# Mutating a nanobody against a transferrin-binding protein B barrel domain

Target sequence: MKIAQLSWISAAMLGLSSLAHAGFDGAISKEEHRQVGESQVWVPFIHSKGKAGIGSTGGKRVDFDGLTVFASQNGEVYTSGSDHNNSKYVFSQVAGQDIWFGEWSSGSSNGQANDRAVYYVGDDTGTTVPTSGSATYTVAGINNGATLAGQFTADFAAQKLNGSLSNSNLAIHLYNNNINAATAEFSGTAVANGLKIGQSQGHFFGADAAFLAGFAKFAGDSTLDTAFGGSKN

Starting nanobody (VHH) sequence: EVQLVESGGGLVQPGGSLRLSCTASGMISSLYAMGWYRQAPGNQRELAATILSNDKTIYADSVKGRFTISRDKNTVYLQMNSLKPEDTAVYYCHLFDLNLDRDFAEYWGQGTQVTVSS

The target was a gammaproteobacterial protein containing a transferrin-binding protein B C-lobe/N-lobe beta barrel domain. The site combined a largely hydrophobic loop (V41 to I46), a helical stretch (L67 to F70), a polar loop (D83 to N85) and nearby residues including R34, K60 and V62. The nanobody met it with all three CDR loops and part of its framework. Numbering runs sequentially along each chain and follows no antibody scheme.

Every structure here was computed, not measured, as was every verdict on whether binding rose, fell or held. Each variant was built on the incumbent, the best design so far, and compared with it.

## 1. L100I

L100I, in CDR3, left the modelled interaction about as strong as before. Leucine had lain against target L67 and Y89 and made a backbone hydrogen bond to target R34. Isoleucine kept both nonpolar contacts and added target G55 and V62, but the hydrogen bond disappeared and the pose shifted. Gains and losses apparently balanced, and the starting design remained the incumbent.

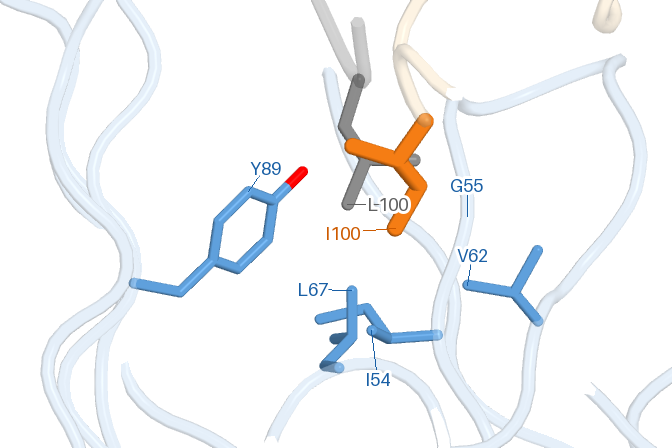
L100I, with the old side chain in gray, the new one in orange and target I54, G55, V62, L67 and Y89 in blue. Only one of the repeated predictions is pictured each time, with dashes for its possible hydrogen bonds; some don't hold up in repeat predictions, and the text doesn't count them.

## 2. L31P

With L31P in CDR1, the modelled interaction got stronger. Leucine had only grazed target S80 and G81, whereas proline rested against target F70. Proline's ring pairs well with aromatic faces and restricts the backbone, either of which may have outweighed the loss of a few CDR3 contacts. This variant became the incumbent.

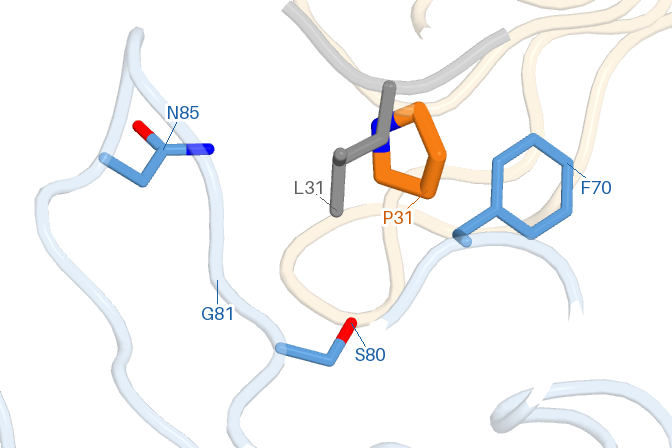
L31P beside target F70, S80, G81 and N85.

## 3. S29L and D101L

Combining S29L in CDR1 with D101L in CDR3 made the modelled interaction far weaker. S29 had touched target H84, while D101 had formed a salt bridge with target R34 and a hydrogen bond with target S87. Leucine can make neither side-chain bond, but the variant could not be placed reliably on the target, and neither mutation could be blamed alone. Both were dropped.

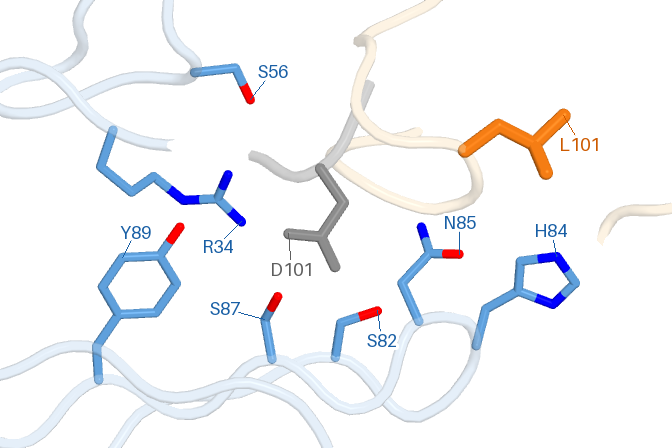
D101L, with the variant laid onto the earlier design's pose, near target R34, H84, N85 and S87.

## 4. I58Y

The CDR2 mutation I58Y strengthened the modelled interaction. Isoleucine had contacted target F45 and I46; tyrosine contacted only F45, but its broad ring may have been a better partner for that phenylalanine. Elsewhere, binder S30 gained a hydrogen bond to target D83, and binder L100 left target L67. Y58 joined P31 in the incumbent.

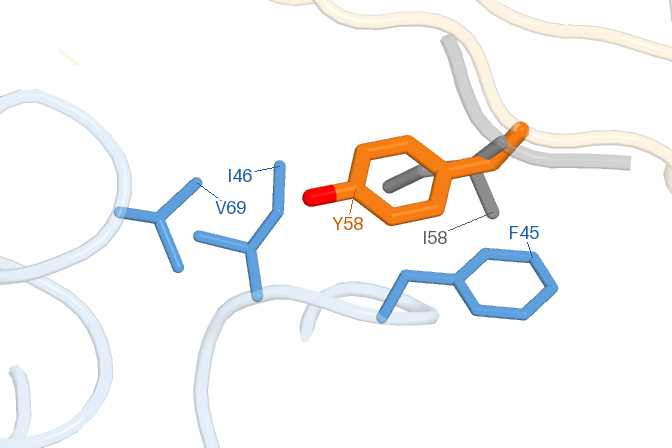
I58Y with target F45, I46 and V69.

## 5. N99S

N99S in CDR3 made no real difference to the modelled interaction. Asparagine had brushed target S82 and H84, and serine hydrogen-bonded to the first and settled against the second. Other contacts rearranged too, and binder D101 lost its salt bridge to target R34, perhaps offsetting the gains. The incumbent kept N99.

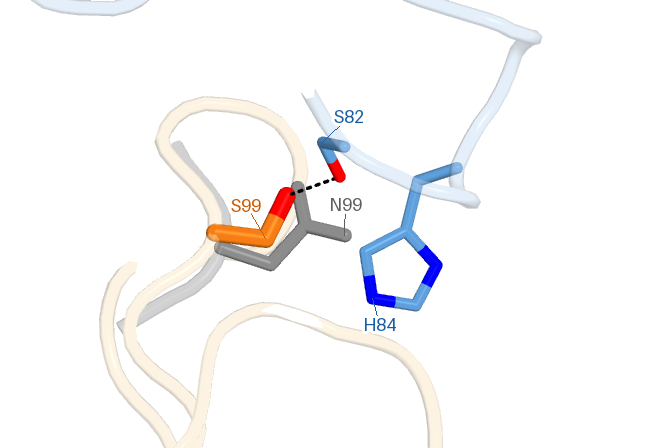
N99S next to target S82 and H84.

## 6. M27Q

After M27Q in CDR1, the modelled interaction held steady. Methionine had leaned on target H84, while the more polar glutamine found no lasting partner. Binder S29 also lost H84, although CDR3 gained contacts with target L67 and S82. The CDR1 contacts with this histidine therefore seemed replaceable. The mutation was not kept.

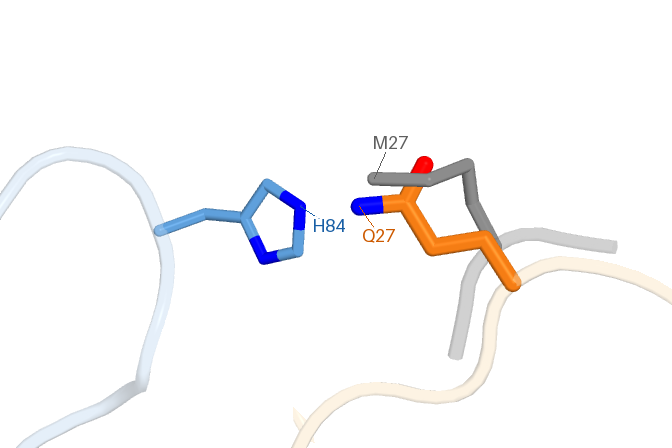
M27Q near target H84.

## 7. S30R and N99D

S30R in CDR1 and N99D in CDR3 together gave a stronger modelled interaction. Serine had hydrogen-bonded to target D83; arginine lay against that residue and made a backbone hydrogen bond to target N85. Position 99 stayed peripheral, trading faint contact with target S82 and H84 for faint contact with N85. A positive charge near D83 was chemically reasonable, but no salt bridge appeared, and neither mutation was tested alone. Both entered the incumbent.

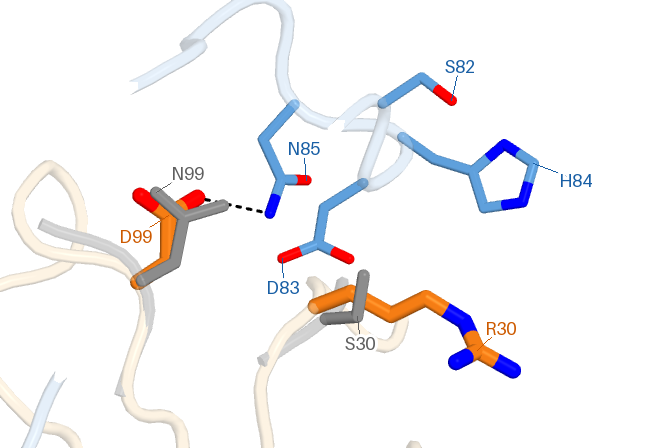
S30R and N99D with target S82, D83, H84 and N85.

## 8. F104W

The modelled interaction weakened with F104W in CDR3. Phenylalanine had fitted against target V41, K60 and V62, and tryptophan retained only the first two. The larger double ring probably sat less neatly between the valines, so extra bulk brought no extra contact. F104 stayed.

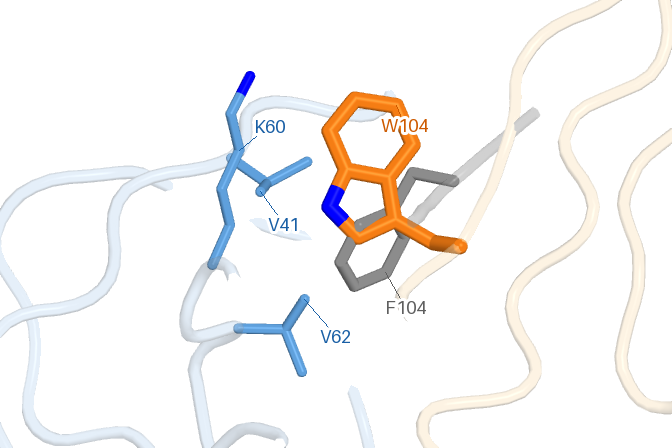
F104W among target V41, K60 and V62.

## 9. L98M

L98M, also in CDR3, left the modelled interaction essentially unchanged. Leucine had touched target V43 and F70, and the longer, more flexible methionine reached target I46 as well. This greasy patch seemed to accept either side chain without rewarding the added reach. The incumbent retained L98.

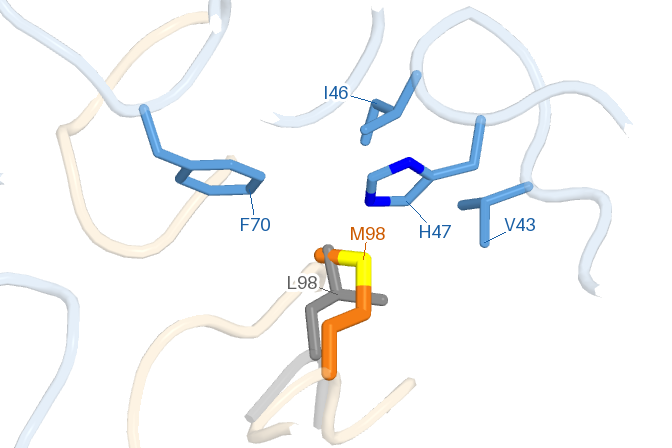
L98M against target V43, I46, H47 and F70.

## 10. T50A

The modelled interaction was much the same with T50A in CDR2. Threonine had only skimmed target F45, and alanine made no consistent contact, so there was probably little to lose. Binder D99 picked up a contact with target S82. The mutation was not carried forward.

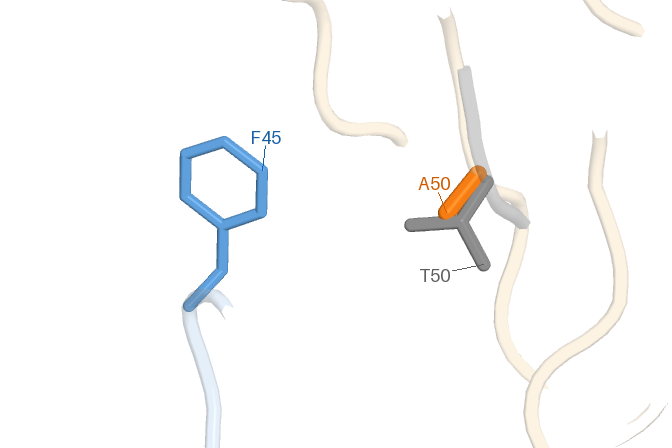
T50A beside target F45.

## 11. P31H

P31H in CDR1 weakened the modelled interaction. Histidine touched target F70 just as proline had, and binder R30 even gained a salt bridge to target D83, though binder F104 lost target V41. Contact with F70 was apparently not enough by itself; proline's compact shape or its hold on the backbone may have mattered. P31 remained.

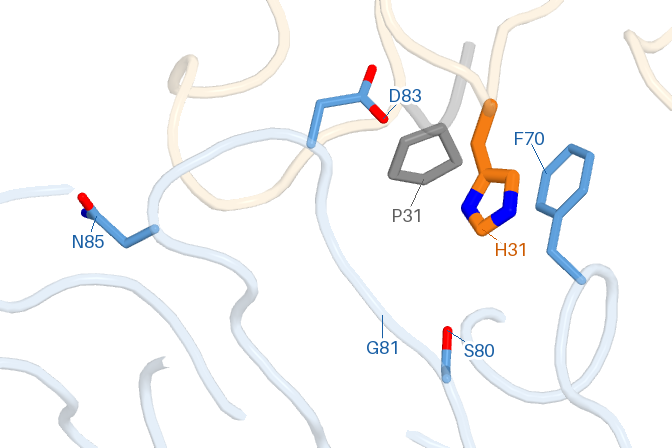
P31H with target F70, S80, G81, D83 and N85.

## 12. A33F

With A33F in CDR1, the modelled interaction became much weaker. Alanine had just reached target I46, whereas phenylalanine pressed against target V43 and I46. The new contacts looked chemically suitable and did not explain the drop. One possibility was that the ring crowded a patch already served by binder L52, F96 and L98. The incumbent kept A33.

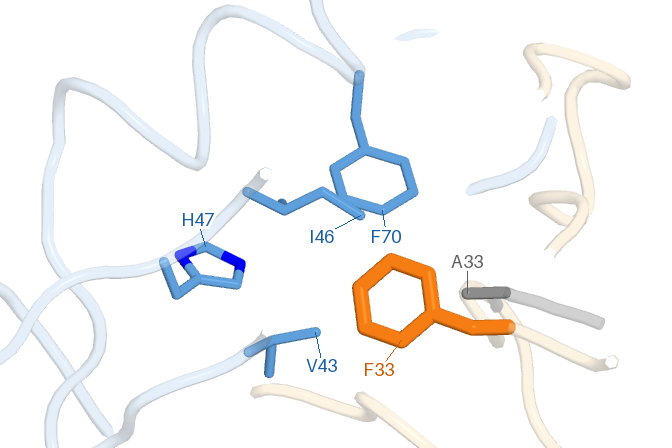
A33F near target V43, I46, H47 and F70.

## 13. S53I

S53I in CDR2 weakened the modelled interaction sharply. Serine had sat at the edge of target F70, and isoleucine made fuller contact, while CDR3 gained contacts with target H84 and K60. These additions did not account for the result. A bulky, beta-branched residue may have suited the CDR2 loop poorly. S53 was retained.

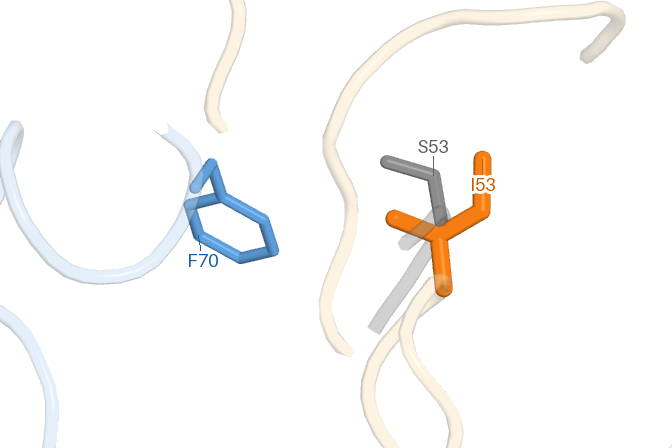
S53I next to target F70.

## 14. L52F

A far weaker modelled interaction followed L52F in CDR2. Both leucine and phenylalanine contacted target I46 and F70, and binder T50 and N54 gained contacts with target F45 and F70, respectively. With no partner lost, the likelier cause was shape: a flat, rigid ring may not have fitted where leucine did. L52 stayed.

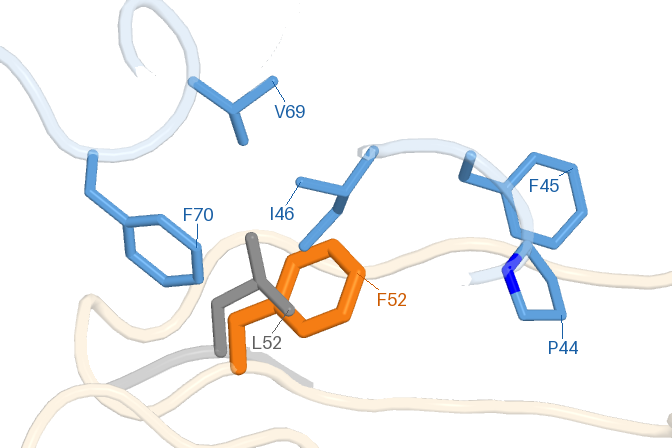
L52F among target P44, F45, I46, V69 and F70.

## 15. Y58D

Y58D in CDR2 left the modelled interaction far weaker. Aspartate still touched target F45, as tyrosine had, but offered a short, charged side chain in place of a broad ring. Since tyrosine had also beaten isoleucine, F45 seemed to prefer an extensive aromatic surface beside it. The incumbent kept Y58.

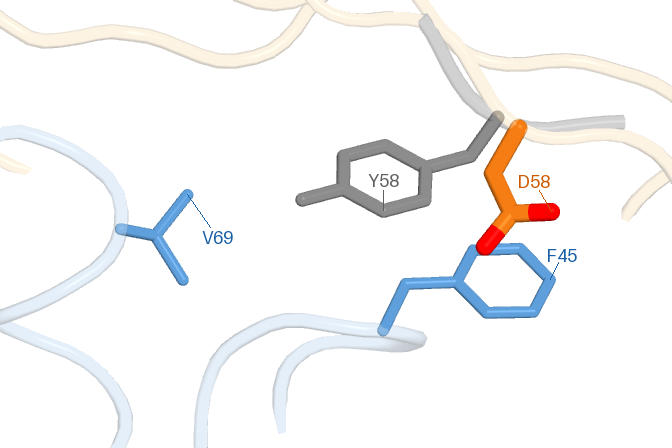
Y58D with target F45 and V69.

## 16. P31T

The modelled interaction got weaker with P31T in CDR1. Threonine preserved the contact with target F70, and new contacts appeared elsewhere, including a hydrogen bond from binder D99 to the backbone of target D83. The contacts again gave no clear reason. Proline had now outperformed leucine, histidine and threonine, which suggested that its ring or backbone constraint was the useful feature. P31 was kept.

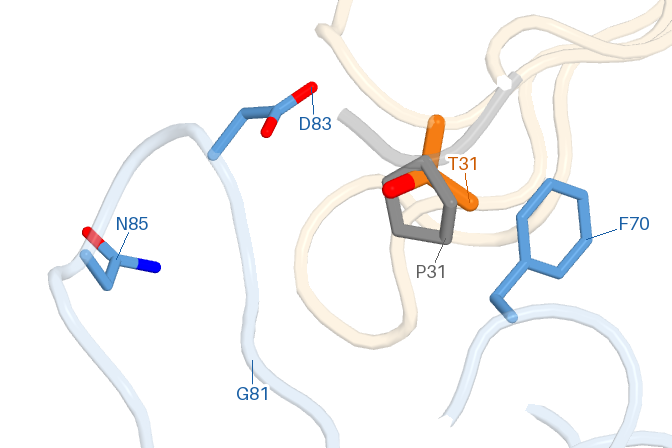
P31T beside target F70, G81, D83 and N85.

## The resulting design

The best design was variant 7, carrying S30R, L31P, I58Y and N99D. Its modelled interaction was far stronger than that of the starting nanobody, and its interface was predicted with confidence.

Final sequence: EVQLVESGGGLVQPGGSLRLSCTASGMISRPYAMGWYRQAPGNQRELAATILSNDKTYYADSVKGRFTISRDKNTVYLQMNSLKPEDTAVYYCHLFDLDLDRDFAEYWGQGTQVTVSS

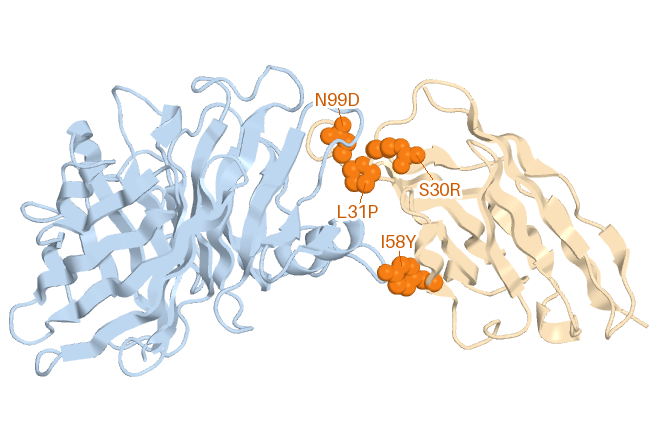
The whole final complex, with the target in pale blue, the binder in pale orange and side chains that differ from the start as orange spheres.

## What this target wants from a binder

The predictions favored a closely fitted hydrophobic interface. Target F70 was met by binder P31, L52 and L98, target F45 by binder L47 and Y58, and target V43 by binder F96 and L98. Binder L100 and F104 extended this surface over target V41, I54 and V62. The preferred side chains were proline at 31, leucine at 52, tyrosine at 58 and phenylalanine at 104, while 98 also accepted methionine and 100 accepted isoleucine.

Polar contacts completed the modelled interface. Binder N54 and K56 hydrogen-bonded to the backbone of target V69, and binder R30 lay along target D83 and N85, though it was favored only as a pair with D99. Binder D101 formed a salt bridge with target R34, but its individual value was never isolated. Binder positions 27, 50 and 99 tolerated the single mutations tried.

The predictions argued against bulky replacements for binder A33 and S53, larger side chains at 52 and 104, aspartate at 58, giving up P31, and paired leucines at 29 and 101. Added contacts often accompanied a weaker modelled interaction, so the predictions favored side chains that fitted the available space over those that simply touched more of the target.